User: The target is the putative mRNA interferase YoeB from Bacteroidota.

Target sequence: MSFGFTSQFKKDFKKLKSENSKLSSKVMELLFSIEDCLNRPLEGIGQPELLKGNLARCYSRRINQKHRLIYTYSSKDKIELISCYGHYSDK

Starting binder: DEYYFDESDYEFLEFVDHYIDKLVRELKSGDLDGDDRARIRRRIAVLEPMRRSLLEEIEEEEEEEEN

Predicted structure:
């Protein structure tokens, strides 16, 4: 199993780390939970949920009140990390 | 004469590399049971391919060919 990264995710990660280094550590714990729960995508930490609408087929896990990790499964053993700064529906 | 770096690639690589070092030190110095050791080794195994992929991306960017 492997993780891929978008440019948006890497830019977001830099912003999280600048804001509070504990947030970047939280992202890592979410990634480990995703790996541990590979066959159970709605289980694990961060209140995972499957998104609807514009982000259909994407999953979300909570980093904190303001920020979410957004990702999708590009194959059964590969996950694409899309973004991790801000909340997609809180506009 | 412009030199373009993607700072986010380097920053993420450095973080991943540091996190792997932290986990390796925990394996060596902690009084851990076998389940905890296996968990830490699995976490390292998740991070090593990420580190390699980031390095390959950075090397490709730095080795742009003038062919």
């Amino acid at each position: 199993m492997s993780f891929g990264f978008t440019s948006q995710f890497k830019k977001d990660f830099k912003k999280l780390k600048s804001e509070n280094s504990k947030l970047s550590s939280k992202v890592m714990e979410l990634l480990f939970s995703i790996e541990d729960c590979l066959n159970r995508p709605l289980e694990g930490i961060g209140q995972p949920e499957l998104l609807k609408g514009n982000l259909a087929r994407c999953y979300s896990r909570r980093i904190n009140q303001k920020h979410r990790l957004i990702y999708t499964y590009s194959s059964k053993d590969k996950i694409e990390l899309i973004s991790c700064y801000g909340h997609y529906s809180d506009k | 004469d412009e030199y373009y770096f993607d700072e986010s690639d380097y920053e993420f690589l450095e973080f991943v590399d540091h996190y792997i070092d932290k986990l390796v030190r925990e394996l060596k110095s902690g009084d851990l049971d076998g389940d905890d050791r296996a968990r830490i080794r699995r976490r390292i195994a998740v991070l090593e391919p990420m580190r390699r992929s980031l390095l390959e991306e950075i090397e490709e960017e730095e080795e742009e060919e003038e062919n």

Reply: All structures and binding outcomes here are predicted, not measured.

User: Binder E57, in helix 2, forms a salt bridge with target K10. Rate E57→Q: helps, hurts, or neutral?

Reply: Neutral in the prediction. Glutamine hydrogen-bonds to K10, which may make up for the lost charge. The starting binder remains the working design.

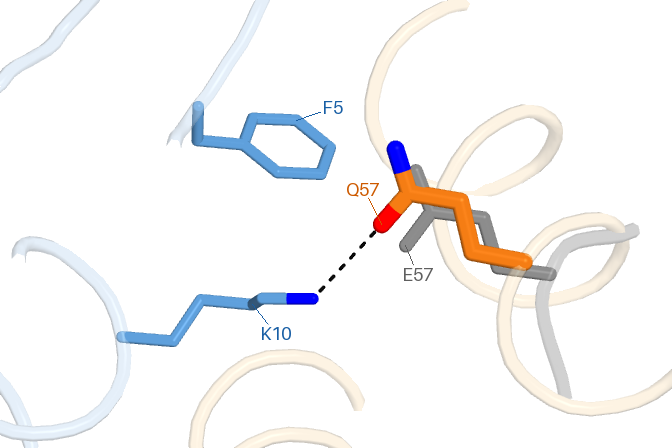
E57→Q beside target F5 and K10, with the old side chain gray, the new one orange and target residues blue. Each close-up shows one of several predicted models, with close polar atoms joined by dashes; a bond that most other predictions lack is treated as absent in the text.

User: Binder M50, in helix 2, rests against target F3 and F5. Does M50→V tighten or loosen the modelled complex?

Reply: It tightens the modelled complex and is kept. Valine touches both rings, suggesting that a compact hydrophobic side chain fits them better.

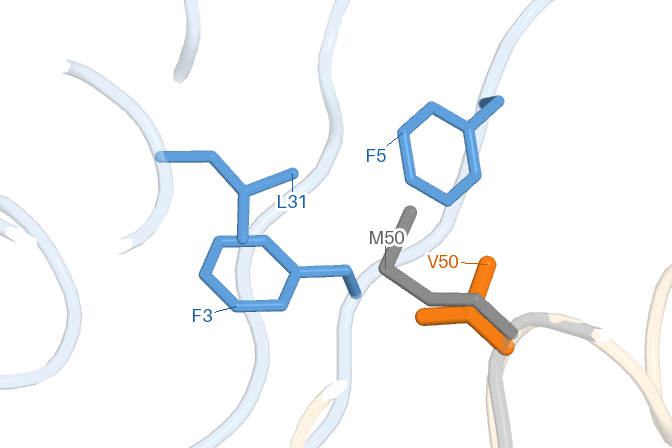
M50→V with target F3, F5 and L31.

User: Binder R43 pairs with target E29 and touches F32, while binder L54 grazes target K10. Is R43→Q + L54→F likely to reinforce the interaction?

Reply: No, it likely undermines it. Q43 keeps F32 but loses the salt bridge, and F54 lies against K10. Either mutation could be responsible.

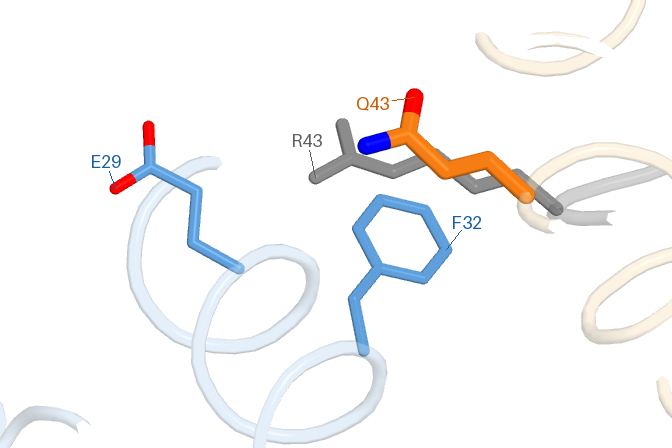
R43→Q with target E29 and F32.

User: In helix 1, binder S8 touches target K10 and K11, and Y19 touches target M28 and F32. Does S8→P + Y19→F + R43→Q favour binding?

Reply: It disfavours predicted binding. F19 keeps both partners, but P8 has no stable contact and Q43 gives up target E29. Those losses may add up.

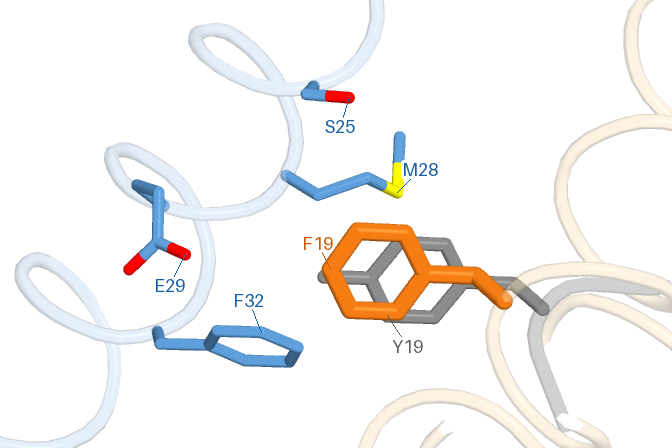
Y19→F with target S25, M28, E29 and F32.

User: Rate L54→Y, at the helix 2 leucine that grazes target K10.

Reply: It hurts greatly in the prediction. Tyrosine presses against K10, which loses its salt bridge to binder E57. The larger ring may crowd the lysine.

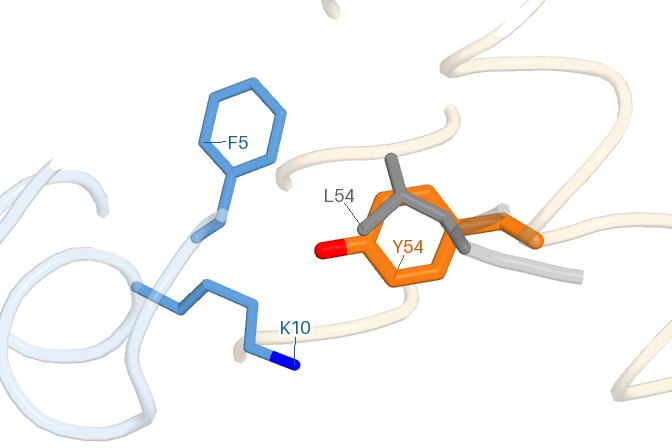
L54→Y with target F5 and K10.

User: Binder D9 pairs with target K10, R42 pairs with target E35 and D36, and L47 touches target M28 and F32. Does D9→K + R42→K + L47→Q tighten or loosen the complex?

Reply: It loosens the modelled complex sharply, leaving the binder without a reliable placement. Repulsion near K10 and a polar group on a hydrophobic patch are both plausible causes.

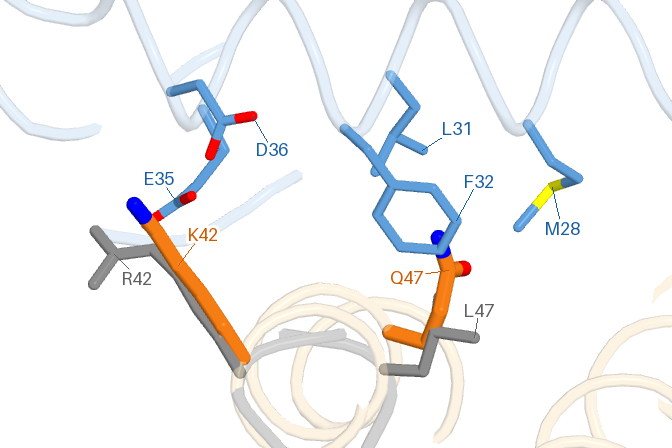
L47→Q and R42→K overlaid on the earlier design's pose, with target M28, L31, F32, E35 and D36.

User: Binder S8 touches target K10 and K11, and binder E57 pairs with K10. Is S8→P + E57→Q likely to reinforce the interaction?

Reply: No, it likely undermines it. Q57 hydrogen-bonds to K10, while P8 finds no lasting partner. Since E57→Q was neutral earlier, proline may be the cost in this background.

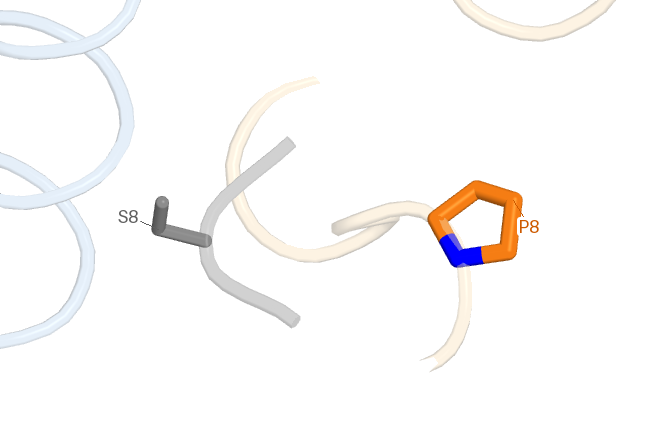
S8→P, with the old binder overlaid on the new pose and no target residue near enough to draw.

User: Binder F12, in helix 1, sits against target F5, F9, K10 and F13, while binder V46, in helix 2, touches target F3, F32 and E35. Comment on whether F12→H + V46→M favours or disfavours binding.

Reply: It strongly disfavours predicted binding, and the mutant cannot be placed on the target with confidence. The more polar histidine may suit the aromatic cluster poorly, or the longer methionine may crowd its site; no mutant separates the two.

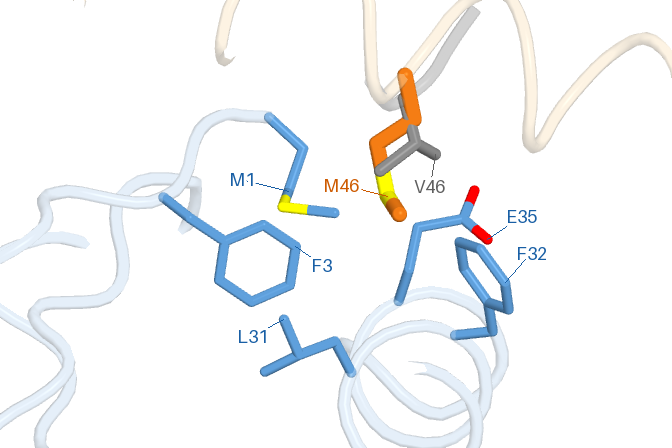
V46→M with target M1, F3, L31, F32 and E35.

User: Binder R43 meets target E29 and F32, while P49, in helix 2, has no stable contact. Rate R43→Q + P49→A.

Reply: It helps in the prediction, and both mutations join the working design. Q43 retains F32, and A49 reaches target F3. Removing proline may also regularise the helix, though no mutant isolates that change.

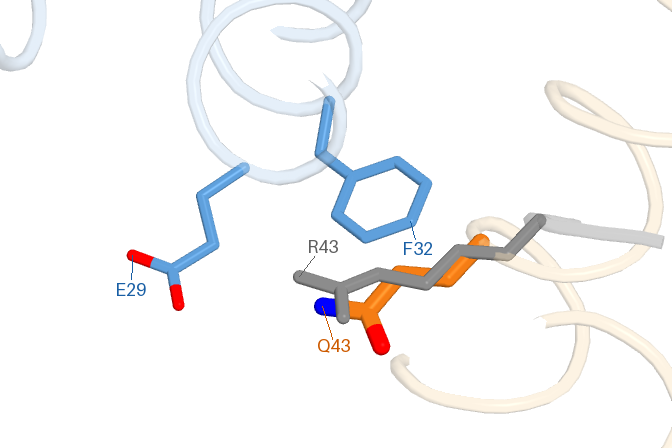
R43→Q with target E29 and F32.

User: Binder Y19 touches target S25, M28 and F32, and L54 now meets target F5. Does Y19→F + L54→F tighten or loosen the complex?

Reply: Neither; the modelled complex is about as tight. Both keep their partners, and F54 adds target K10, perhaps offset by binder A49 leaving target F3.

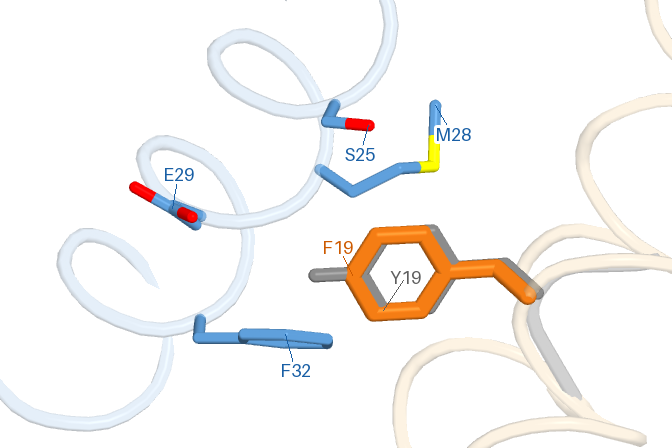
Y19→F with target S25, M28, E29 and F32.

User: Binder D9 pairs with target K10, E11 touches target K14 and pairs with K17, and L55 has no stable contact. Is D9→Q + E11→V + L55→I likely to reinforce the interaction?

Reply: Yes, it likely reinforces it, and all three are kept. Q9 hydrogen-bonds to K10, V11 rests on K14, and I55 stays unengaged. Two salt bridges appear dispensable, but the contacts do not single out a cause for the gain.

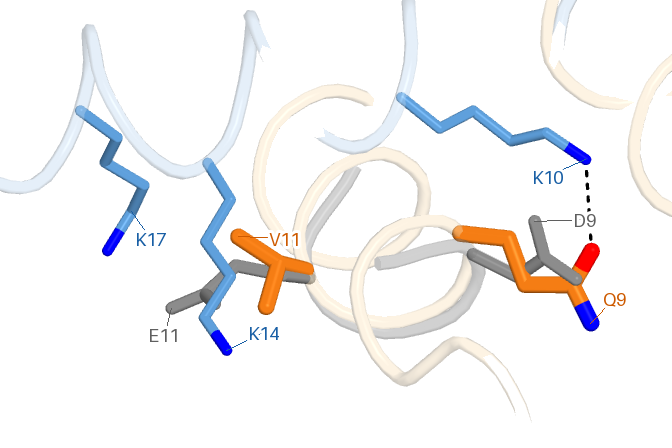
E11→V and D9→Q with target K10, K14 and K17.

User: Binder F15 lies against target F13, K17, S24, S25 and M28. Does F15→P favour or disfavour binding?

Reply: It severely disfavours predicted binding. Proline loses S25 and M28 and probably distorts helix 1.

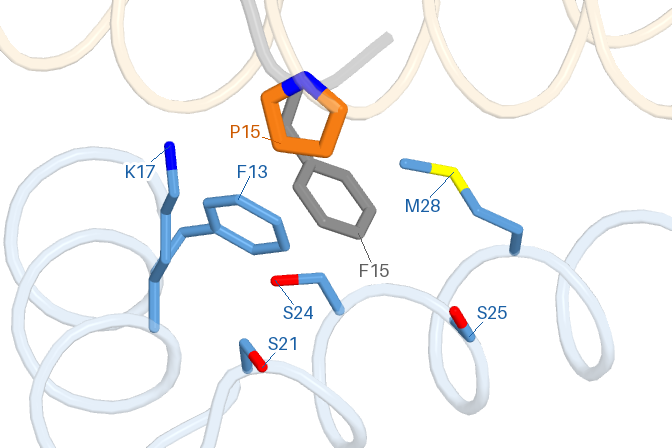
F15→P with target F13, K17, S21, S24, S25 and M28.

User: Binder loop residue D6 touches target K11. Rate D6→S.

Reply: Neutral, by prediction. Serine loses that contact, which apparently matters little.

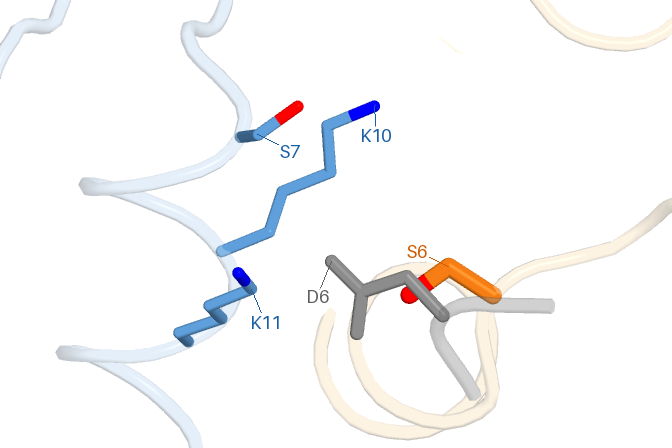
D6→S with target S7, K10 and K11.

User: Binder S8 now touches target K10, K11 and K14, while E57 bonds to target K10 and the F5 backbone. Does S8→P + E57→Q tighten or loosen the complex here?

Reply: It tightens the modelled complex and is kept. P8 rests on K10 and K11, and Q57 hydrogen-bonds to K10 and the F5 backbone. Binder E61 gains a salt bridge to K10, and D6 a backbone hydrogen bond to K14. This pair hurt earlier, so the intervening mutations probably change how it fits.

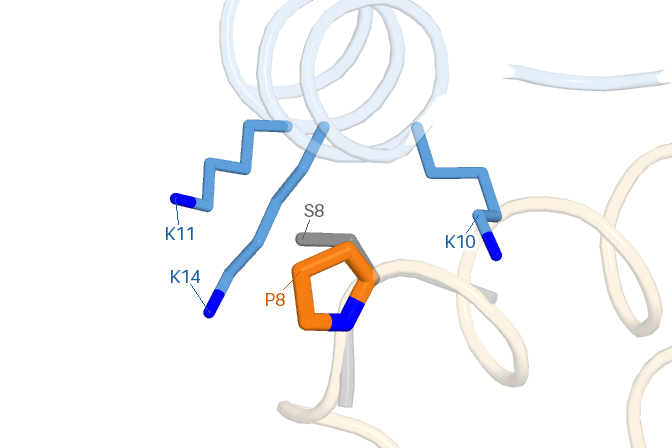
S8→P with target K10, K11 and K14.

User: Binder Y19 touches target S25, M28 and F32, while E64 has no stable contact. Is Y19→F + E64→A likely to reinforce the interaction?

Reply: No, it is likely left about as is. F19 keeps all three partners, suggesting the hydroxyl is dispensable, and A64 stays unengaged.

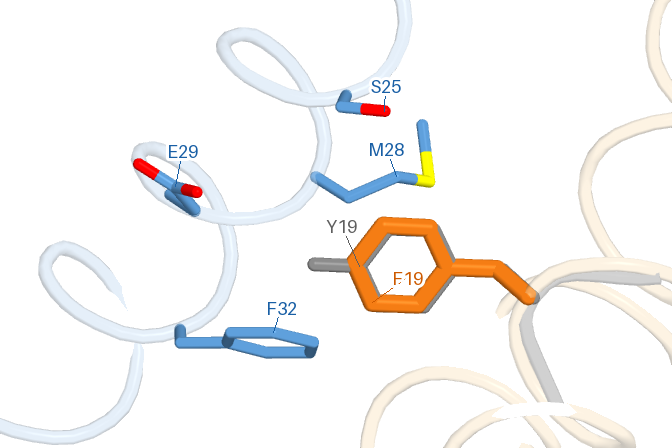
Y19→F with target S25, M28, E29 and F32.

User: Binder Y19 has those same partners, L54 meets target F5, and loop residue D33 has no lasting contact. Does Y19→F + D33→G + L54→F favour binding?

Reply: It disfavours predicted binding. F54 reaches target K10, which loses its hydrogen bond to binder Q57, and binder V46 and A49 leave target F3. The ring may shift helix 2, or glycine may loosen the loop.

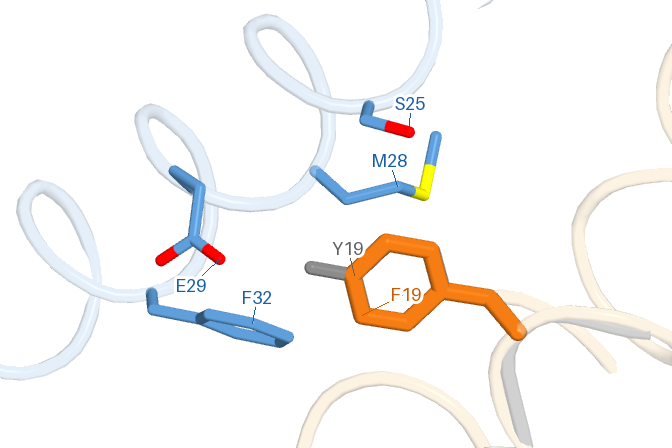
Y19→F with target S25, M28, E29 and F32.

User: Binder loop residue D31 also lacks a stable contact. Rate Y19→F + D31→G + L54→F.

Reply: It hurts in the prediction. The same contacts with target F3 and K10 disappear, again suggesting added bulk or loop flexibility.

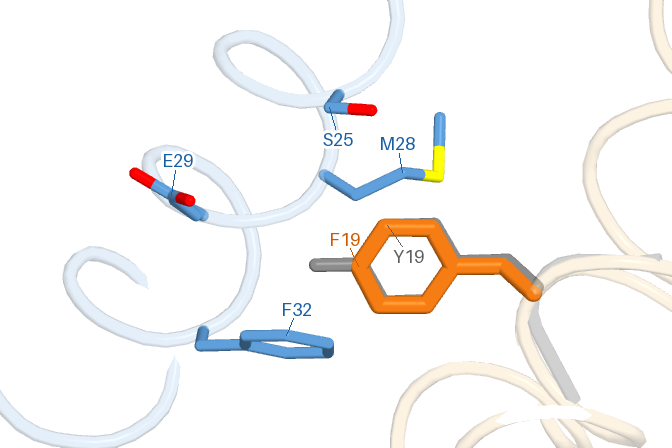
Y19→F with target S25, M28, E29 and F32.

User: Binder E14, in helix 1, has no lasting partner. Does E14→S tighten or loosen the complex?

Reply: Neither, in the model, so it is not kept. Serine is also unengaged, which may explain the tolerance.

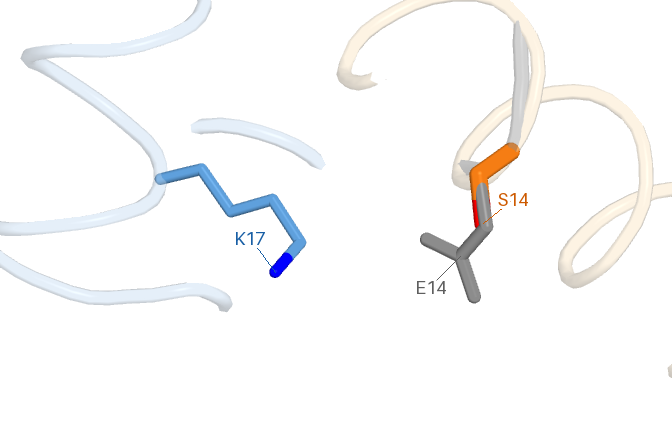
E14→S with target K17.

User: Which design is best overall?

Reply: The working design carrying S8→P + D9→Q + E11→V + R43→Q + P49→A + M50→V + L55→I + E57→Q. It is predicted to bind far better than the start, with a confidently modelled interface.

Final sequence: DEYYFDEPQYVFLEFVDHYIDKLVRELKSGDLDGDDRARIRRQIAVLEAVRRSLIEQIEEEEEEEEN

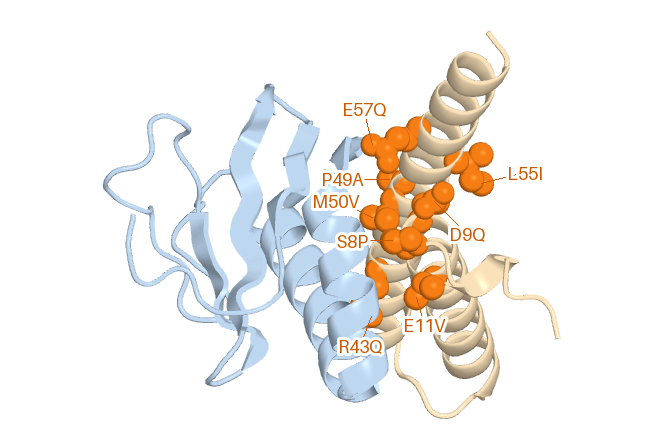
The final complex, with the target pale blue, the binder pale orange and mutated side chains as orange spheres.

User: What does this target want from a binder?

Reply: The predictions favour aromatics on helix 1: F12 against target F5, F9 and F13, F15 against target F13 and M28, and tyrosine or phenylalanine at 19 against target M28 and F32. On helix 2, they favour aliphatic V46, L47, A49, V50 and L54 across target F3, F5 and F32. Polar S53 and Q57 bond to the target backbone at F3 and F5, while Q57 and E61 engage target K10.

They disfavour proline at 15 and tyrosine at 54, and phenylalanine at 54 shows no benefit. Polar replacements at 12 or 47, methionine at 46, lysine at 9 and loop glycines are suspect, though seen only alongside other mutations.